The surface this nanobody covers is a helical patch on a HEPN domain-containing protein from the DPANN group. Phenylalanines lie beside a run of aspartates, with a glutamate and a few basic side chains nearby.

Target sequence: MITNKQILIFKKSSDTLYSAKDYTSATILYFKTLFAIQDILLLKKIGESPKDHTIRFRKLELHFPDLFQELDLEFDTYGDTYSKIIDKTTCERIKKIVENDINKYKIKE

Starting nanobody: QLQLVESGGGLVQAGGSMRLSCAASRNVRTYIMGWHRQAPGKQRELVAKIYKGSTDYADSVKGRFTISRDNTKNTVYLQMNSLKVEDTAVYYCAAEMRYLPISYWGQGTQVTVSS

Predicted starting complex, target first:
């Protein structure tokens, strides 16, 4: 079961890769961090975490419209991380989304 | 839910032109947007699709139809020129996610081409 502490560890690892200018790897880990945030919030609100990306997409639409909008606008970027080199600008956009969600939802400790 | 609403259909003479619009209820810039059509007794077929700057067309409409989008208005267009009676169909707007099996469809707009 993922915890706030584990989310923050993923975030720190993502920041380390960002600082090393490995924007593709950093973006992958920023998305892992983002999905973990979404899953812990869904677990708290509805008592379950989604089993796959399709279910996560649908549950976010119902229960967290702001998080849904973020994911909807960026899911093609997530898909691209499997096959494409990710530039700094794109990585920074995902980094900022993760930072904002950590602050907004008080992901601490 | 993403909602898609088609407009611009109607009756047109063969050889004429018509422009269909598809208004989306939210930003669709990351979706593959498309127009499909279904003539009576036939299966629905892809007419045109657009993803960012990339377009693709059915052979039967190449050179006559143009798909375009205006992301500031969340709207996709189908410009249909040199219309033929064979183009008579209900035209549907579709939005497909690129990396998930999720798609959304409009209710359709009738296009009737008279000789």
């Amino acid at each position: 079961m993922i915890t706030n502490k584990q989310i923050l560890i993923f975030k720190k690892s993502s920041d380390t890769l960002y600082s090393a200018k490995d924007y593709t790897s950093a973006t992958i880990l920023y998305f892992k961090t983002l999905f973990a945030i979404q899953d812990i919030l869904l677990l708290k609100k509805i008592g379950e975490s989604p089993k796959d990306h399709t279910i996560r997409f649908r549950k976010l639409e119902l229960h967290f419209p702001d998080l849904f909008q973020e994911l909807d606008l960026e899911f093609d970027t997530y898909g691209d991380t499997y096959s494409k080199i990710i530039d700094k600008t794109t990585c920074e956009r995902i980094k900022k989304i993760v930072e904002n969600d950590i602050n907004k939802y008080k992901i601490k400790e | 839910q993403l909602q898609l609403v088609e407009s611009g259909g109607g009756l047109v003479q063969a050889g004429g032109s018509m422009r269909l619009s598809c208004a989306a209820s939210r930003n669709v810039r990351t979706y593959i947007m498309g127009w499909h059509r279904q003539a009576p007794g036939k299966q629905r077929e892809l007419v045109a699709k657009i993803y960012k700057g990339s377009t693709d067309y059915a052979d039967s409409v190449k050179g006559r139809f143009t798909i375009s989008r205006d992301n500031t208005k969340n709207t996709v267009y189908l410009q249909m020129n040199s219309l033929k009676v064979e183009d008579t169909a209900v035209y549907y707007c579709a939005a497909e996610m690129r990396y998930l099996p999720i798609s959304y469809w409009g209710q359709g707009t009738q296009v009737t081409v008279s000789s």

Residues are numbered sequentially along each chain, not by an antibody convention. Each design makes one swap in the current lead, the best nanobody so far. All structures and outcomes here are computed predictions, and none has been checked at the bench.

## Design 1: R26M

True or false: does R26M leave binding much as it is in the starting nanobody?

Prediction: False; binding deteriorates. In CDR1, R26 rests against the target's F68 and forms a salt bridge with its D72. Methionine keeps the F68 contact but has no charge to pair with D72, which probably explains the loss. The binder's Q1 also loses its backbone hydrogen bond to target E61.

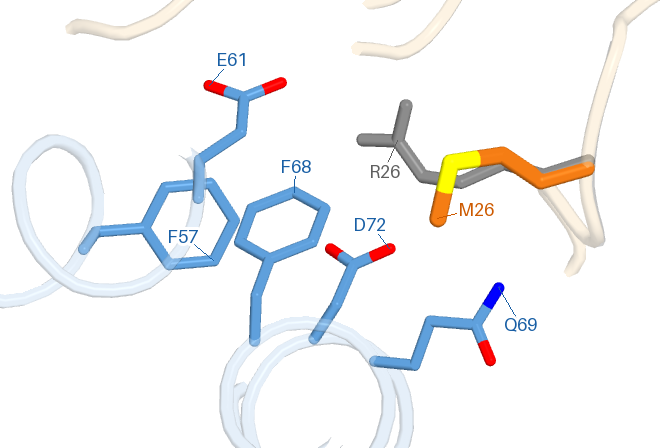
R26M near E61, F68 and D72 of the target, with the old side chain gray, the new one orange and target residues blue. Here and below, any dashes link polar atoms that lie close in one sampled model; only those that persist from model to model count as bonds in the text.

## Design 2: M97A

Is M97A deleterious to binding?

Prediction: Yes, severely. M97, in CDR3, lies against the target's F57 and F75. With alanine, the nanobody has no reliable placement on the target, suggesting that this position needs a longer side chain.

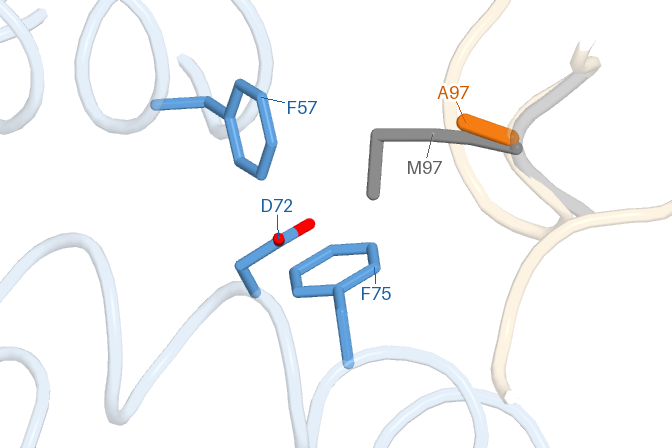
M97A laid onto the lead's pose, with target F57, D72 and F75.

## Design 3: Y31N

How does Y31N fare against the current lead?

Prediction: It fares far worse. CDR1's Y31 both presses against target D72 and hydrogen-bonds to it. The asparagine variant yields no convincing complex, perhaps because the shorter side chain cannot do both jobs.

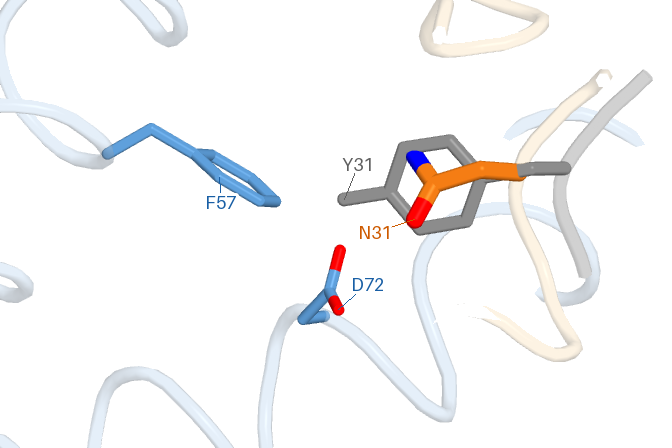
Y31N beside target F57 and D72.

## Design 4: R26H

Does R26H favour binding or disfavour it?

Prediction: It strongly disfavours it. Histidine is shorter than arginine and mostly uncharged, so it is unlikely to replace the salt bridge to target D72. Whether it still reaches target F68 is unclear, since its bound position is uncertain.

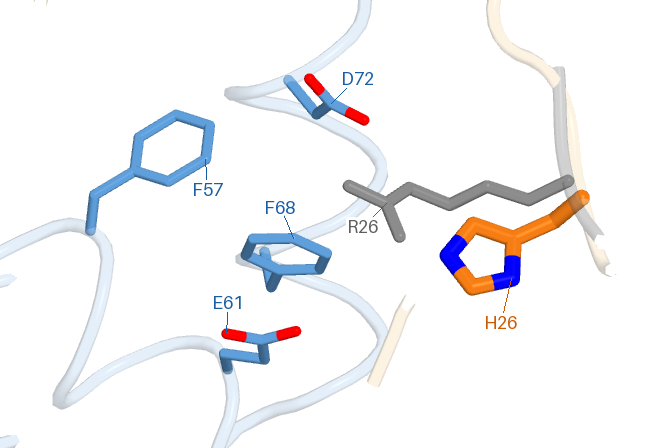
R26H with target F57, E61, F68 and D72.

## Design 5: Y104G

True or false: is binding nearly unchanged by Y104G?

Prediction: False; binding deteriorates sharply. Y104, in CDR3, only grazes the target's F57, R58 and E61, yet glycine leaves no dependable binding arrangement. Such light contacts do not explain so large a loss.

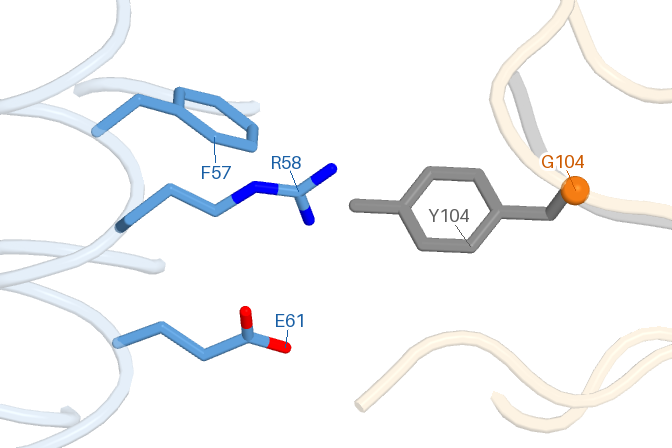
Y104G laid onto the lead's pose, with target F57, R58 and E61.

## Design 6: Y104S

Is Y104S harmful to binding?

Prediction: Yes, very. Again the nanobody cannot be placed reliably. Serine has a hydroxyl and lacks glycine's unusual flexibility, so the missing ring is the likely common cause. It may support the shape of CDR3.

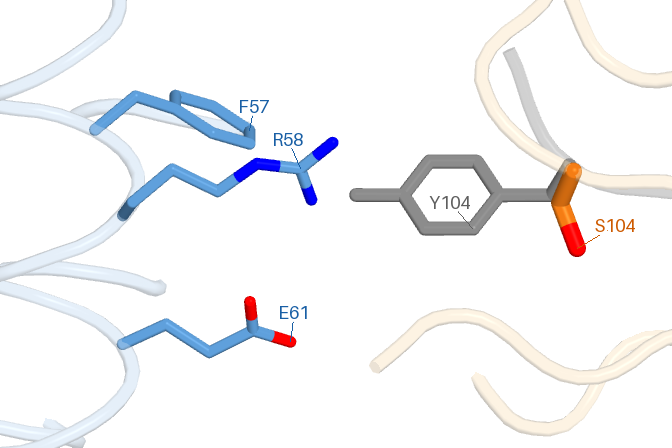
Y104S overlaid on the lead's pose, near target F57, R58 and E61.

## Design 7: Y99Q

How does Y99Q compare with the current lead?

Prediction: It does much worse. CDR3's Y99 spreads across the target's F75, D76 and G79 and hydrogen-bonds to its D80. Glutamine touches F75 and bonds to D76, but gives up G79 and D80. Elsewhere, the binder's K52 loses its salt bridge to D76, and its T30 and M97 lose some packing. New hydrogen bonds from binder L2 and Y104 to target E61 apparently cannot compensate.

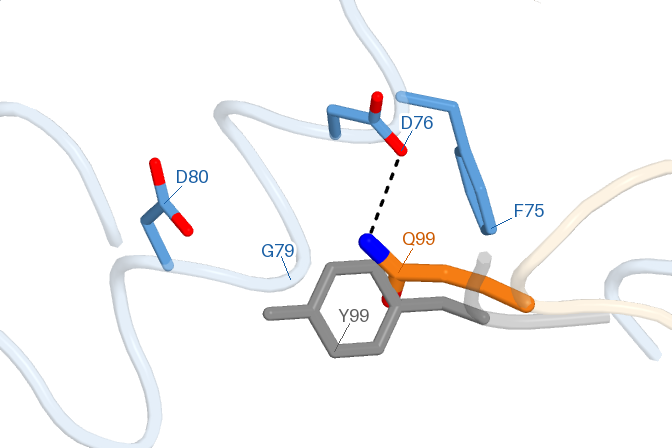
Y99Q against target F75, D76, G79 and D80.

## Design 8: Y51K

Does Y51K help binding or hinder it?

Prediction: It hinders it greatly. Y51, in CDR2, hydrogen-bonds to target D76. Lysine could in principle pair with that aspartate, but no credible complex emerges. Tyrosine's shape may matter more here than an opposite charge.

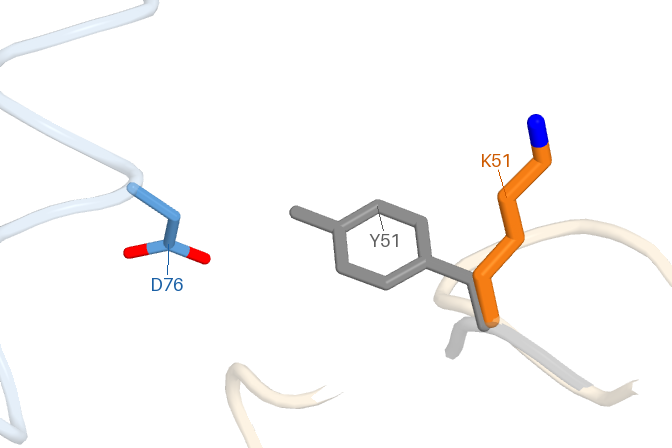
Y51K laid onto the lead's pose, beside target D76.

## Design 9: L100N

True or false: does L100N make little difference to binding?

Prediction: False; binding weakens greatly. CDR3's L100 nestles among the target's H53, T54, F57 and F75. Asparagine gains a hydrogen bond to T54 but loses H53 and F57. A polar amide seems a poor match for this largely aromatic spot.

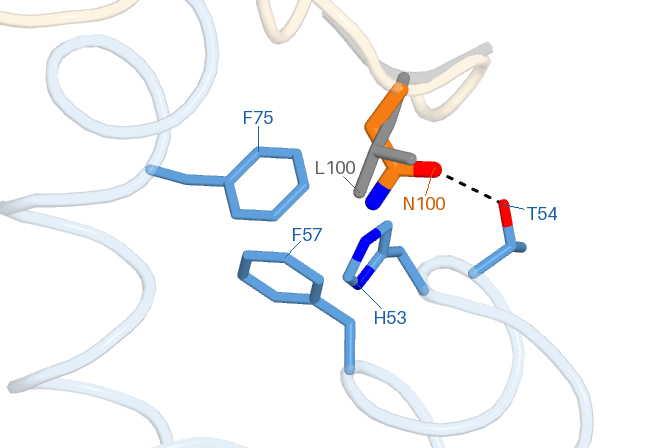
L100N among target H53, T54, F57 and F75.

## Design 10: Y99K

Is Y99K deleterious to binding?

Prediction: Yes, highly. Despite the target's nearby D76 and D80, the lysine variant finds no well-defined fit. A flexible, charged chain probably cannot replace the broad ring lying over target F75 and G79.

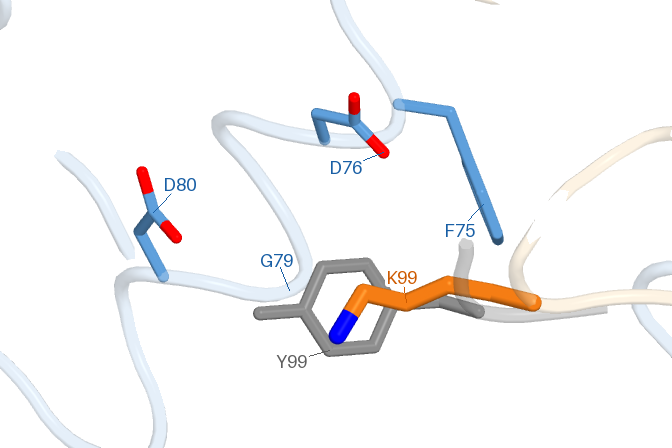
Y99K with target F75, D76, G79 and D80.

## Design 11: Y31H

How does Y31H fare beside the current lead?

Prediction: It fares much worse. Histidine preserves the hydrogen bond to target D72 but loses tyrosine's packing against it. The bond alone appears insufficient without the larger ring.

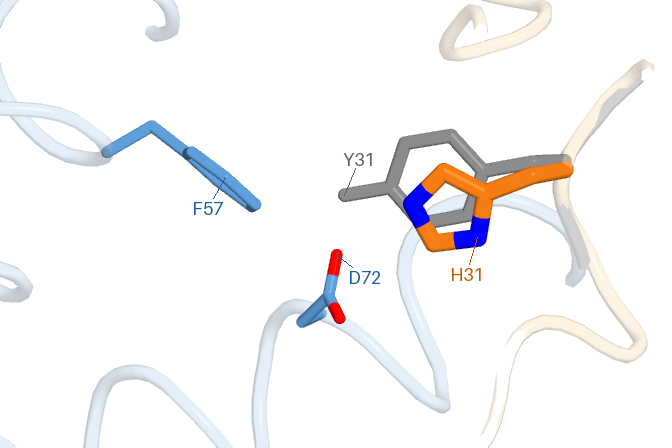
Y31H next to target F57 and D72.

## Design 12: Y99G

Does Y99G favour binding or disfavour it?

Prediction: It heavily disfavours it. Glycine holds none of tyrosine's contacts, although binder R98 gains a hydrogen bond to the backbone of target D76. As with glutamine and lysine, losing the ring and its hydroxyl is the likely cost.

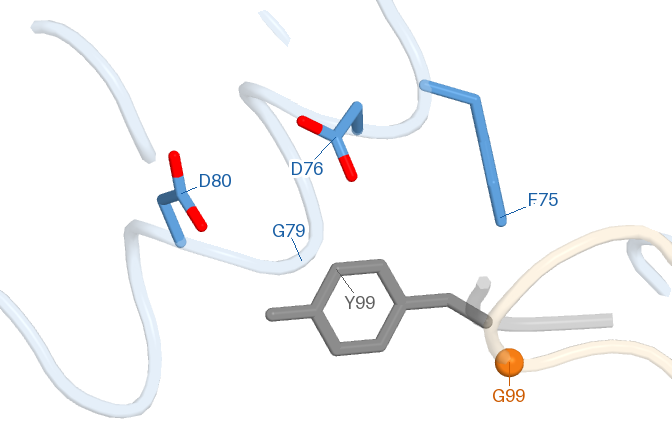
Y99G facing target F75, D76, G79 and D80.

## Design 13: R98K

True or false: does R98K change binding very little?

Prediction: False; binding improves. In CDR3, R98 forms a salt bridge with target D80 while sitting near the like-charged target K84. Lysine loses the bridge and stays near K84, and binder Y51 loses its hydrogen bond to target D76. These contacts do not explain the gain. R98K is carried forward in the current lead.

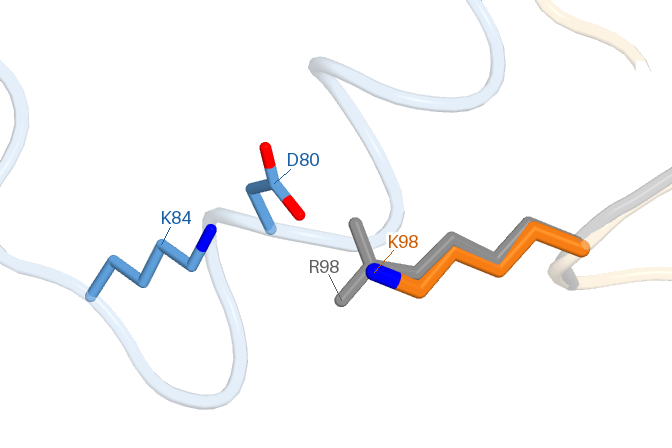
R98K near target D80 and K84.

## Design 14: L100F

Is L100F detrimental to binding?

Prediction: Yes, severely. Where leucine fits among target H53, T54, F57 and F75, phenylalanine gives no trustworthy complex. Taken with L100N, this suggests that the site needs the right size and shape as well as a nonpolar side chain.

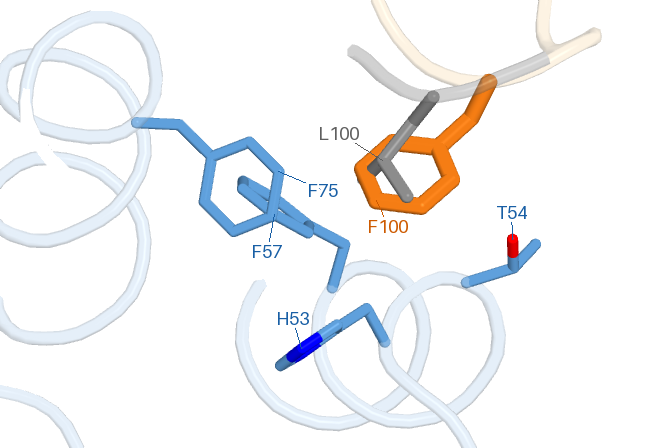
L100F among target H53, T54, F57 and F75.

## Design 15: Y51N

How does Y51N measure up to the current lead?

Prediction: It fares worse. In this lead Y51 only brushes target D76, and asparagine makes no lasting contact. The binder's T30 also loses a hydrogen bond to the backbone of target D72, so part of the cost may be indirect.

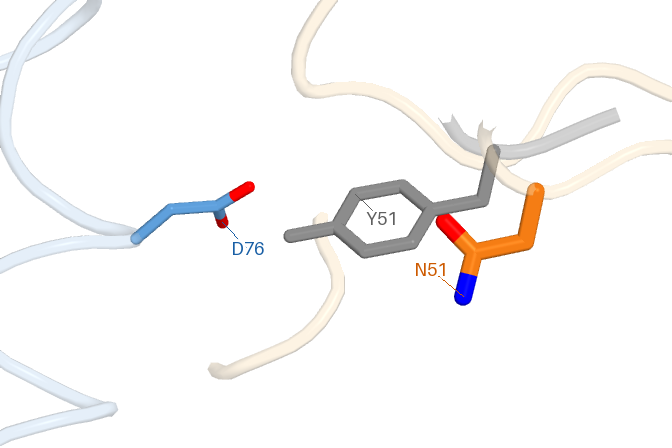
Y51N beside target D76.

## Design 16: M97K

Does M97K help binding or hinder it?

Prediction: It helps. Lysine keeps methionine's contact with target F57 and gives up F75. It now also lies against target D72, forming a salt bridge with the side chain and a hydrogen bond to the backbone. A long hydrocarbon stem with a positive tip seems to suit this border between aromatic and acidic surface. Binder Y51 regains its bond to target D76, and M97K joins R98K in the current lead.

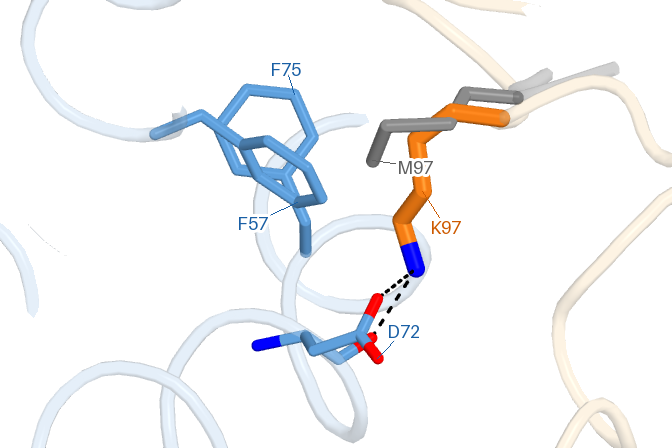
M97K with target F57, D72 and F75.

## Design 17: Y51N alongside K97

True or false: with K97 now in the binder, does Y51N barely affect binding?

Prediction: False; binding deteriorates. Tyrosine's restored hydrogen bond to target D76 disappears, as does binder T30's packing against that residue. Asparagine is probably too short to span the gap.

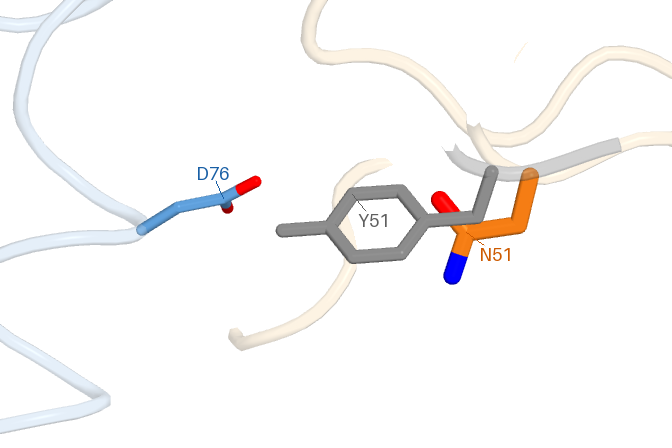
Y51N and the target's D76.

## Design 18: T30R

Is T30R deleterious to binding?

Prediction: Yes, deleterious. CDR1's T30 hydrogen-bonds to the backbone of target D72 and touches target L73 and D76. Arginine moves the backbone bond to L73 and adds a salt bridge to D76, which binder K98 now touches too. It also approaches target R93, however, and that repulsion may outweigh the gains.

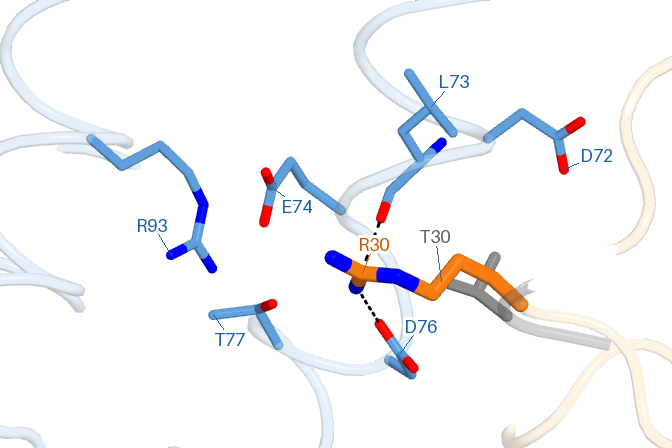
T30R near target D72, L73, D76 and R93.

## Design 19: P101Y

How does P101Y fare against the current lead?

Prediction: It fares about equally. P101, in CDR3, just skims target T54, and tyrosine only skims target T54 and R58. Neither appears to contribute much, and the swap is not kept.

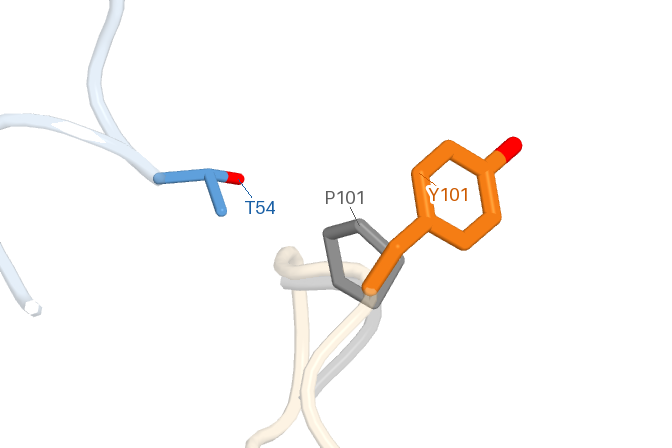
P101Y beside target T54.

## What this target wants

The best design overall carries M97K and R98K. It is predicted to bind better than the starting nanobody, with moderate confidence in the modelled interface.

Final nanobody: QLQLVESGGGLVQAGGSMRLSCAASRNVRTYIMGWHRQAPGKQRELVAKIYKGSTDYADSVKGRFTISRDNTKNTVYLQMNSLKVEDTAVYYCAAEKKYLPISYWGQGTQVTVSS

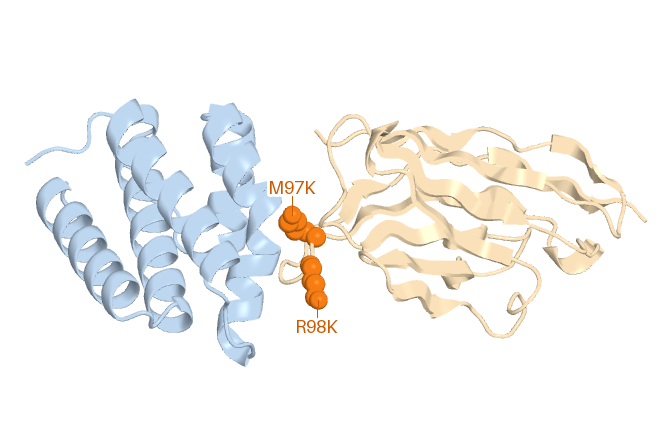
The whole final complex, with the target pale blue, the binder pale orange and the M97K and R98K side chains as orange spheres.

The predictions favour a binder that covers the target's F57 and F75 while pairing with the acids around them. In the binder's CDR3, that means tyrosine at 99, leucine at 100 and a long, positive side chain at 97 that reaches both target F57 and D72. Binder I102 adds nonpolar packing, though no swap probes it. Lysine is preferred to arginine at 98 and tyrosine matters at 104, for reasons the contacts leave open.

In CDR1 and CDR2, the predictions favour keeping R26 for its salt bridges to target E61 and D72, and T30, Y31 and Y51 for their hydrogen bonds to target D72 or D76. Binder K52, also never varied, pairs with D76.

They argue against shrinking these tyrosines, shortening binder position 97, removing the charge at 26, or putting a polar or bulkier residue at 100. Even on this acidic patch, added positive charge is no general remedy: it is predicted to help at binder position 97, but to hurt at 30, 51 and 99.